# Antibody side-chain swaps against an antibiotic biosynthesis monooxygenase

Our target is an antibiotic biosynthesis monooxygenase from Actinomycetes.

Target sequence: MSVRIVLEMRVLDSCEPADFLREWDNVSKAVATFSGNLGQALGRSLLDDRIFFVTSDWIDEPSFRAFETSERQDELTAGLRSLRASARMNVQQILIEHKGDRP

Starting antibody Fv, numbered sequentially along each chain: VH: QVQLQQSGAELVKPGASVKLSCKASGYTLTRSVIYWVKQRPGQGLEWIGEIFFFNDRANFNEKFKSKATLTVDKSSSTAYMQLSSLTSEDSAVYYCTRHSFLKYWGQGTLVTVSA VL: DIQMTQSPASLSVSVGETVTITCRASENTENPLAWYQQKQGKSPQLLVYANDLLADGVPSRFSGSGSGTQYSLKINSLQSEDFGSYYCQHYYDNFFTFGGGTKLEIK

Modelled complex:
């Protein structure tokens, strides 16, 4: 069963948004090369422009946990961790998913 | 292999300062975070703070913010912690660690503060 | 600020017994919890991460469980090498909190 990670991050007041976006873009491209990764998206809260949400989908939980505990993950994400004031992570098992038929 | 080699034991007087080192190897430190942990004799573990090699930012447990200073030397892959205004309450083993799950631990540095 | 309440503070048990150690967080953070083992005179070692996943080389007699605010470490069929101290640790990105520890002693 695929899993979805939702990561809410509050960016430091001293951090320029462009620096955060650039760092995330670099990290996400690298993460996309990991076995079992299905993709990421970064969204900004429409209510608080210092809050960002990452979604990251993985083919299964073992694939995500292998990435999460790797030295590579620690190296890749350290820059983002240095630019944020706080983070909160939620890990979900996807039970039902429907794609929209037409816009 | 990921390894953390800490400096040797310190015997120091009250009111002095001490600088502890933690040399890391095993992967690229320019994107690493070093965490510091205190353990007083016969007691539990306390997180002191962390330092990011990426931008030299340090983040502290509020309890230690005025006690500890964290720095890094990227060229030697070494993190440093300076403890100031030492008292008997600072007598402890100090560990450095790596990875967000504190996966890798140094051997610890014993600091003894004695008149 | 998260407080971690770990119990019991100590246990006297015999080899072969089953032990359960508990850790309670003062609020639900949804962030992962880890367990560490520290043998006398040694550095702590990661035992369990992400609530219930065993670190490499950890025997299957260890198991972690729990979510939200309540967490447990279980040791089935205790071995002589399992005596020492155990610590839970709840991770926030900018704040790490350890439980007070549990000392596991030979009865």
């Amino acid at each position: 069963m695929s899993v979805r990670i939702v990561l809410e991050m509050r960016v430091l007041d001293s951090c320029e948004p462009a620096d955060f976006l650039r760092e995330w873009d670099n990290v996400s491209k690298a993460v996309a090369t990991f076995s079992g990764n299905l993709g990421q998206a970064l969204g900004r809260s429409l209510l608080d422009d210092r809050i960002f949400f990452v979604t990251s989908d993985w083919i299964d939980e073992p694939s995500f946990r292998a990435f999460e505990t790797s030295e590579r993950q620690d190296e890749l994400t350290a820059g983002l961790r240095s630019l944020r004031a706080s983070a909160r992570m939620n890990v979900q098992q996807i039970l039902i998913e429907h794609k929209g038929d037409r816009p | 292999q990921v390894q953390l080699q800490q400096s040797g034991a310190e015997l120091v007087k009250p009111g002095a300062s001490v600088k502890l080192s933690c040399k890391a190897s095993g992967y690229t430190l320019t994107r690493s975070v070093i965490y510091w942990v205190k353990q007083r004799p016969g007691q539990g573990l306390e997180w002191i703070g962390e330092i990011f090699f990426f931008n030299d930012r340090a983040n502290f447990n509020e309890k230690f913010k005025s006690k500890a200073t964290l720095t890094v030397d990227k060229s030697s892959s070494t993190a440093y912690m300076q403890l100031s205004s030492l008292t008997s309450e600072d007598s402890a083993v100090y560990y450095c660690t790596r990875h967000s799950f504190l996966k890798y631990w140094g051997q610890g540095t014993l600091v003894t503060v004695s008149a | 600020d998260i407080q971690m309440t770990q119990s019991p503070a100590s246990l006297s048990v015999s080899v072969g017994e089953t032990v359960t150690i508990t850790c309670r967080a003062s609020e639900n953070t949804e962030n992962p919890l880890a367990w560490y083992q520290q043998k006398q005179g040694k550095s702590p070692q990661l035992l369990v991460y992400a609530n219930d996943l065993l670190a490499d080389g950890v025997p299957s007699r260890f198991s972690g469980s729990g979510s939200g605010t309540q967490y447990s470490l279980k040791i089935n069929s205790l071995q002589s090498e399992d005596f020492g101290s155990y610590y839970c640790q709840h991770y926030y990105d900018n704040f790490f909190t350890f439980g007070g520890g549990t000392k596991l002693e030979i009865k």

Every structure and binding outcome here comes from computation, and nothing has been measured.

## VH R57E/S100I

VH R57 touches target L12 and hydrogen-bonds to the backbone of target S82 and R84, while VH S100 only grazes the surface. Swapping them is predicted to be harmless, though no gain, so we keep the start as our working design. VH E57 loses contact, but VH I100 leans on target R81 and bonds to D74 through its backbone, perhaps compensating.

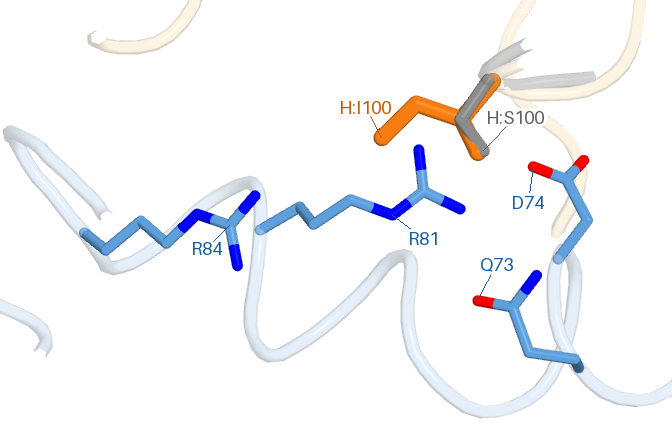
VH S100I near target Q73, D74, R81 and R84, with the old side chain gray, the new one orange and target residues blue. Here and below, any dashes link polar atoms that lie close in one sampled model; the text goes by what most predictions agree on, which may be fewer bonds.

## VH Y27E/F52L

VH Y27 meets target E71, D74 and E75, and VH F52 covers target R81 and S82. Computed binding goes down. We can suspect both swaps: VH E27 brings negative charge close to the target's glutamates, and VH L52 reaches only target A78.

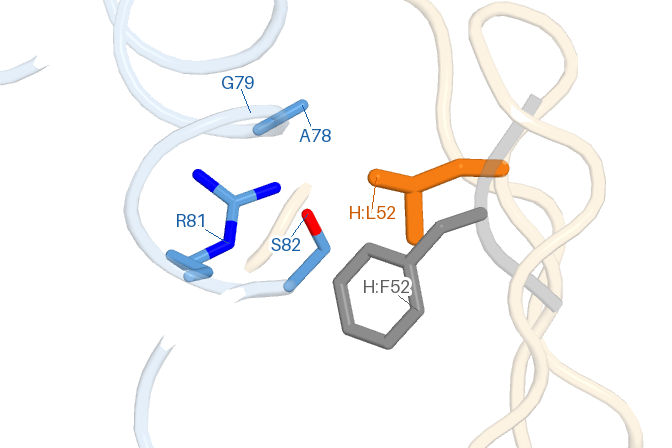
VH F52L beside target A78, G79, R81 and S82.

## VH F52Y/F54S

Here we change VH F52 again, along with VH F54, which lies against target G79. Computed binding holds level. VH Y52 keeps the contacts with target R81 and S82, while VH S54 hardly reaches the target, suggesting that the ring at 54 is the more dispensable.

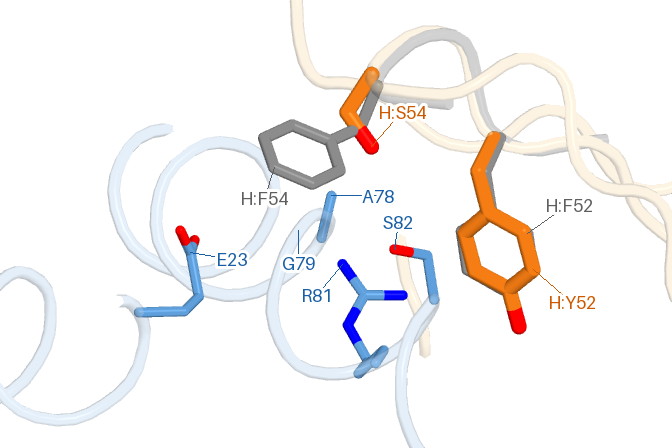
VH F52Y/F54S with target E23, A78, G79, R81 and S82.

## VH F52N and VL Y91R

VH F52 still covers target R81 and S82, while VL Y91 has no lasting contact. This variant is predicted to diminish binding. VH N52 bonds to the backbone of target A78 but leaves R81, possibly a poor trade. VL R91 finds no partner and may contribute too.

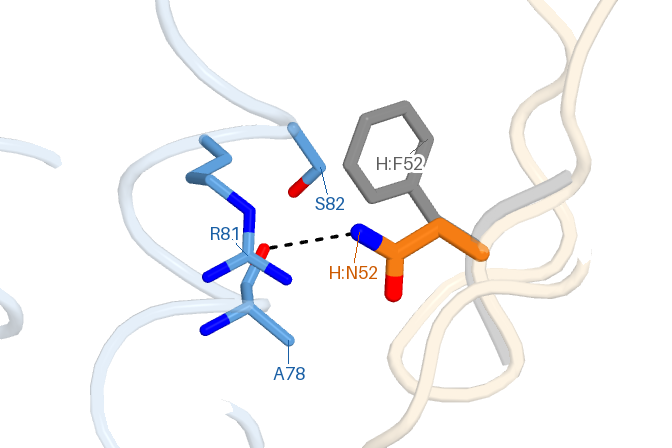
VH F52N beside target A78, R81 and S82.

## VH Y35L/N55I

Both original residues make hydrogen bonds, VH Y35 to target R81 and VH N55 to target S82. The pair is predicted to be harmful. VH L35 loses contact, VH I55 merely rests against target S82, and the antibody shifts. These aliphatic side chains cannot hydrogen-bond, which probably explains the loss.

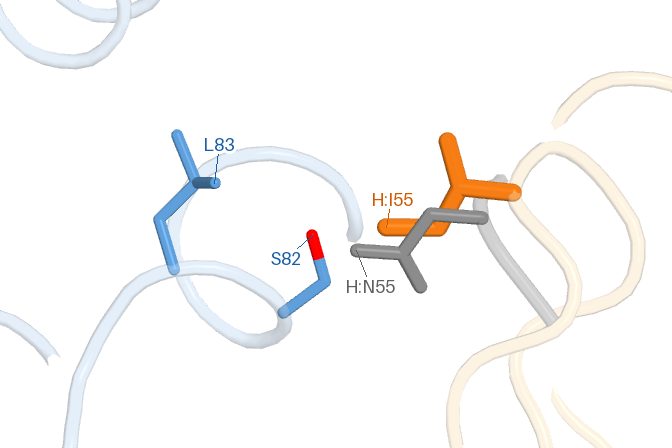
VH N55I near target S82 and L83.

## VL T29Q/D93E

VL T29 bonds to target R88 through its backbone, and VL D93 brushes target A87. We see little change in computed binding. Both longer side chains only skim those same residues, so the lost backbone bond seems to matter little.

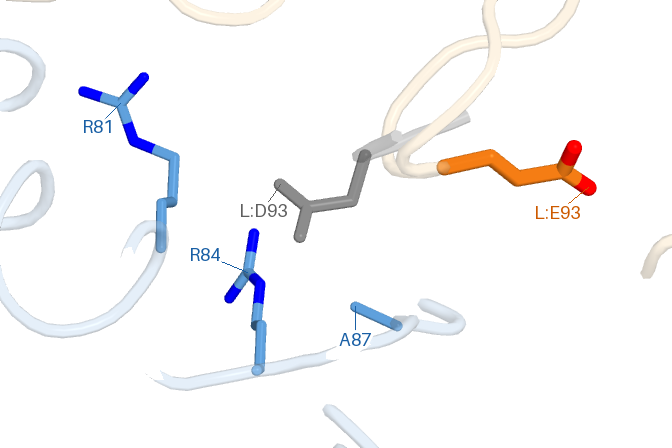
VL D93E with target R81, R84 and A87.

## VH H99G and VL E30Y

VH H99 bonds to the backbone of target T69 and S70 and touches D74. VL E30 sits loosely by target R88, M89 and N90. Computed binding goes up, and this becomes our working design.

VL Y30 lies against target F64, M89 and V91 and bonds to E61. VH G99 gives up the histidine's contacts, but VH Y35 now bonds to target D74, and VH S32 to target E75. A ring on a hydrophobic patch and extra room in CDR-H3 could each contribute.

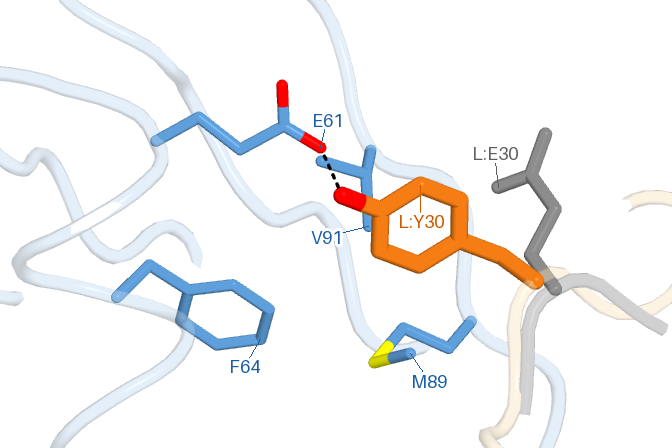
VL E30Y with target E61, F64, M89 and V91, the old binder overlaid on the new pose.

## VH S100N and VL T29S

VH S100 now bonds to the backbone of target S70 and D74, while VL T29 has no stable contact. The variant is predicted to boost binding, so we carry both swaps forward. VH N100 bridges the backbone of target E68 and S70, and VL D93 gains a salt bridge to target R88. Either might help, although VL S29 itself stays clear and VL Y30 leaves target E61 and F64.

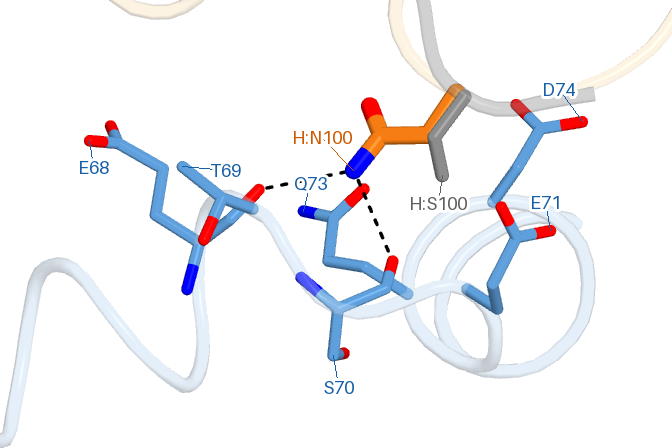
VH S100N among target E68, T69, S70, E71, Q73 and D74.

## VH F54W/G99Y and VL Y49F/Y91M

At this point VH F54 touches target E23 and G79, and VH G99 grazes target D74. VL Y49 rests on target T69, and VL Y91 bonds to target R84. Computed binding goes down sharply.

VH W54 and VL F49 keep contact, and VH Y99 gains bonds to target E71 and E75. Yet VL M91 disengages, VH Y35 loses target R81, and VH N100 loses target E68. Bulk at 99 may disturb its neighbors, though we cannot isolate that.

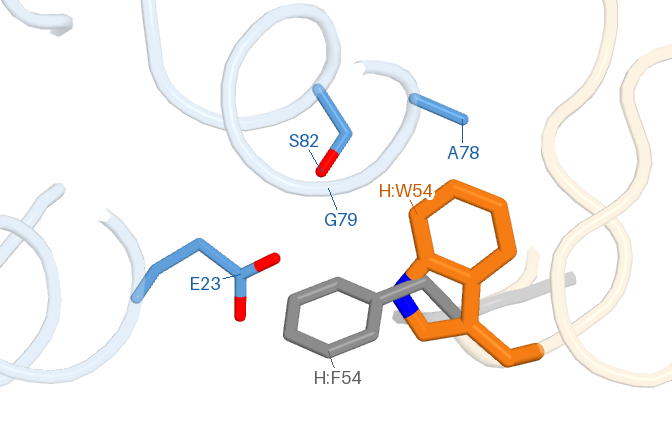
VH F54W beside target E23, A78, G79 and S82.

## VH R57Y and VL N94D

VH R57 touches target L12, and VL N94 bonds to target R84 and the A85 backbone. The swaps are predicted to be harmless but no better, so we leave them out. VH Y57 spans target L12 and S82, while salt bridges join VL D94 to target R84 and VH E50 to target R81. Lost hydrogen bonds, including VL Y91's, may offset those gains.

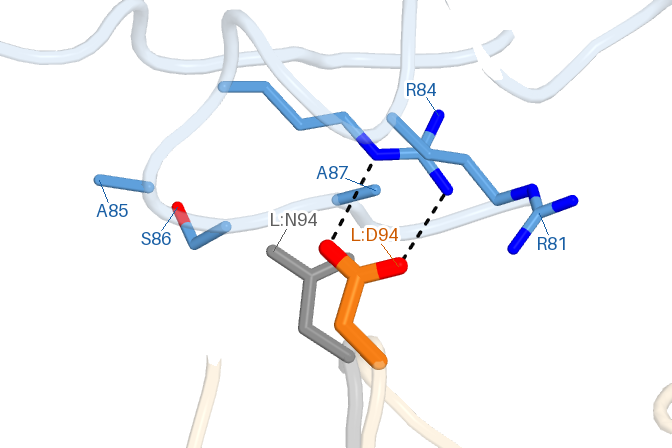
VL N94D with target R81, R84, A85, S86 and A87.

## VH Y35H/F52W/F101Q and VL Y49S

VH Y35 bonds to target D74 and R81, VH F52 covers target A78, R81 and S82, and VH F101 and VL Y49 both meet target T69. The variant is predicted to be very harmful. VH W52 keeps its partners, but VH H35, VH Q101 and VL S49 lose most or all contact. Removing the tyrosine's bonds and the rings around target T69 together is the likely cost.

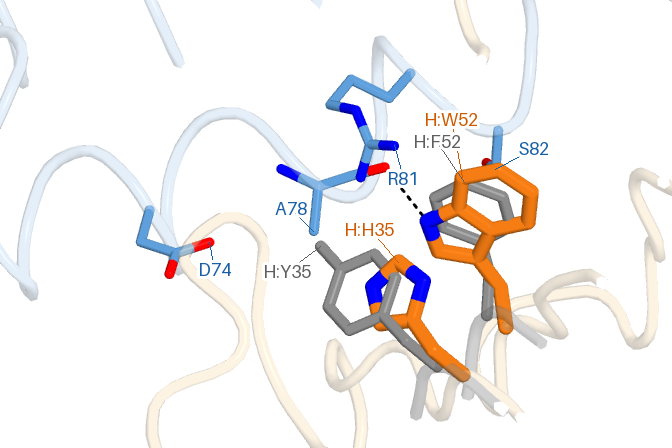
VH F52W/Y35H with target D74, A78, R81 and S82.

## VH Y27F/F54Y and VL N31R/Y91F

VH Y27 brushes target E75, and VH F54 touches target E23 and G79. VL N31 grazes target M89, and VL Y91 bonds to target R84. Together the swaps are predicted to diminish binding. VH Y54 bonds to target E23 and VL R31 leans on target M89, but both new phenylalanines lose contact. With gains and losses mixed, the cause is unclear.

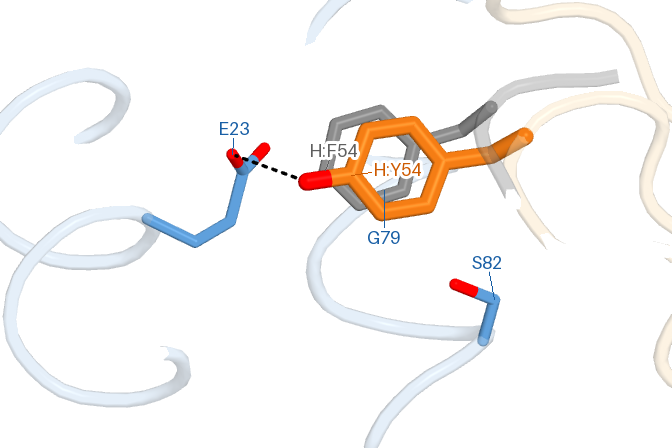
VH F54Y near target E23, G79 and S82.

## VH L29S/S32L/R57Y and VL N94D

VH L29 has no lasting contact, and VH S32 bonds to target E75. VH R57 and VL N94 still meet target L12 and R84, respectively. The combination is predicted to be helpful and becomes our working design.

VH S29 takes over the bond to target E75 as VH L32 lets go, and VH R31 regains that glutamate. The salt bridges to target R81 and R84 return. Since VH R57Y and VL N94D were neutral as a pair, the CDR-H1 swaps probably make the difference, alone or with them.

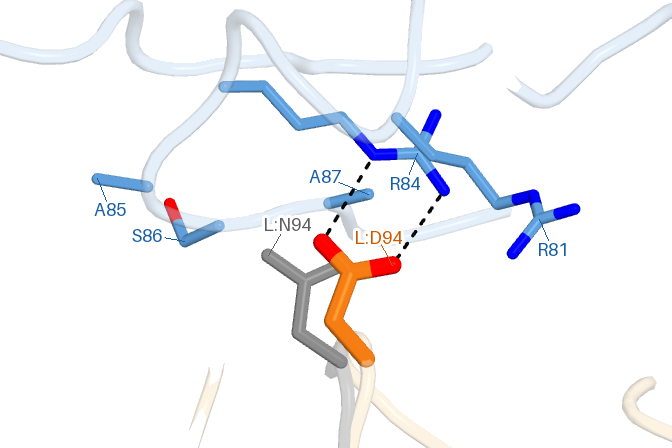
VL N94D beside target R81, R84, A85, S86 and A87.

## VH Y27D/F52L/Y104D and VL Y91N

VH Y27 now bonds to target E75, and VH F52 covers target A78, R81 and S82. VH Y104 just reaches target E71, as VL Y91 does target R81 and R84. Computed binding goes down. VH L52 again keeps only target A78, and the other new residues lose contact. The missing ring at 52 and added acids near an acidic surface are both plausible causes.

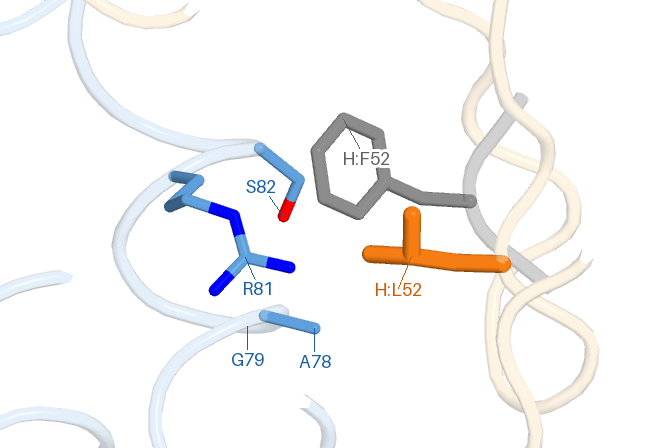
VH F52L with target A78, G79, R81 and S82.

## VH Y27T and VL Y30D

VH Y27 holds target E75, while VL Y30 lies along target M89, N90 and V91. Computed binding stays about where it was. VH T27 loses contact, but VL D30 bonds to the backbone of target V91, which may compensate. Apparently neither ring is essential here.

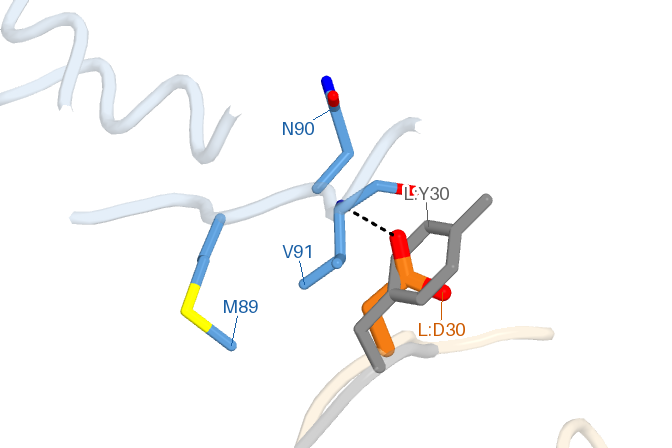
VL Y30D beside target M89, N90 and V91.

## VH Y57L/N100Q

VH Y57 spans target L12 and S82, and VH N100 bonds to the backbone of target E68 and S70. The pair is predicted to be harmful. VH L57 scarcely reaches its partners, VH Q100 trades target S70 for D74, and CDR-H1 loses bonds to target E75. Position 57 tolerated lost contact earlier, so the longer amide may fit poorly, though we cannot separate the swaps.

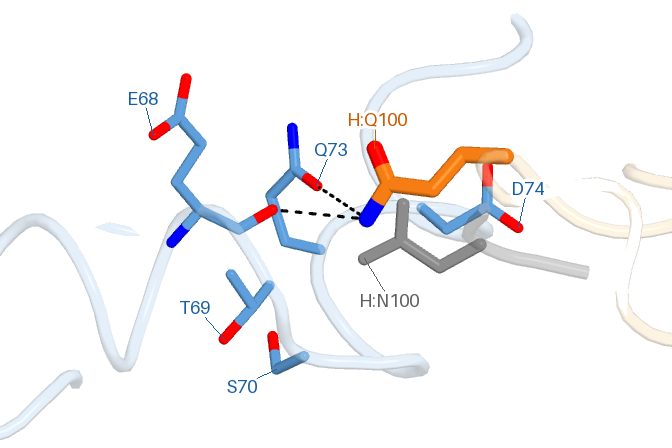
VH N100Q among target E68, T69, S70, Q73 and D74.

## What this target wants from a binder

Our best design carries VH L29S/S32L/R57Y/H99G/S100N and VL T29S/E30Y/N94D. Its modelled interface is confident, and its predicted binding is far better than the start's.

Its sequence: VH: QVQLQQSGAELVKPGASVKLSCKASGYTSTRLVIYWVKQRPGQGLEWIGEIFFFNDYANFNEKFKSKATLTVDKSSSTAYMQLSSLTSEDSAVYYCTRGNFLKYWGQGTLVTVSA VL: DIQMTQSPASLSVSVGETVTITCRASENSYNPLAWYQQKQGKSPQLLVYANDLLADGVPSRFSGSGSGTQYSLKINSLQSEDFGSYYCQHYYDDFFTFGGGTKLEIK

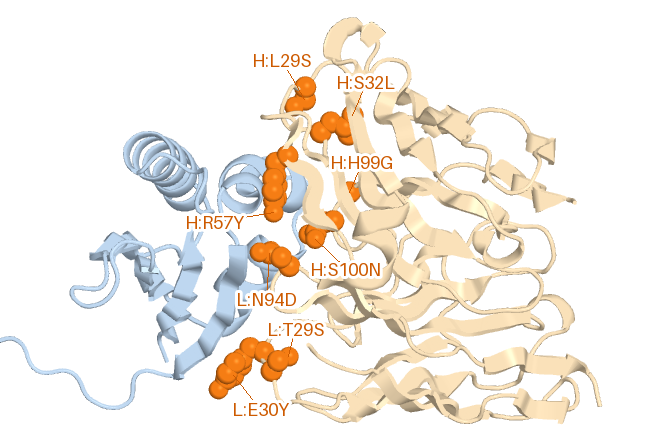
The final complex, with the target pale blue, the binder pale orange and side chains that differ from the start as orange spheres.

Remember that these swaps came in groups, so single-position lessons are inferences. At the center, the predictions favor tyrosine at VH 35 bonding to target D74 and R81, phenylalanine or tyrosine at VH 52 over target R81 and S82, and asparagine at VH 55 bonding to target S82. In CDR-H3 they favor glycine at VH 99 and asparagine at VH 100, with the rings of VH F101 and VL Y49 against target T69.

Around that center, the favored design matches charge. VH S29, R31 and K103 offer hydrogen bonds or positive charge to target E23, E71 and E75, while VH E50 and VL D52, D93 and D94 meet the target's arginines. VL 30 can reach the target strand near V91 with either a ring or a hydrogen bond.

The predictions disfavor acids at VH 27, smaller side chains at VH 35 or 52, and probably a bulky ring at VH 99.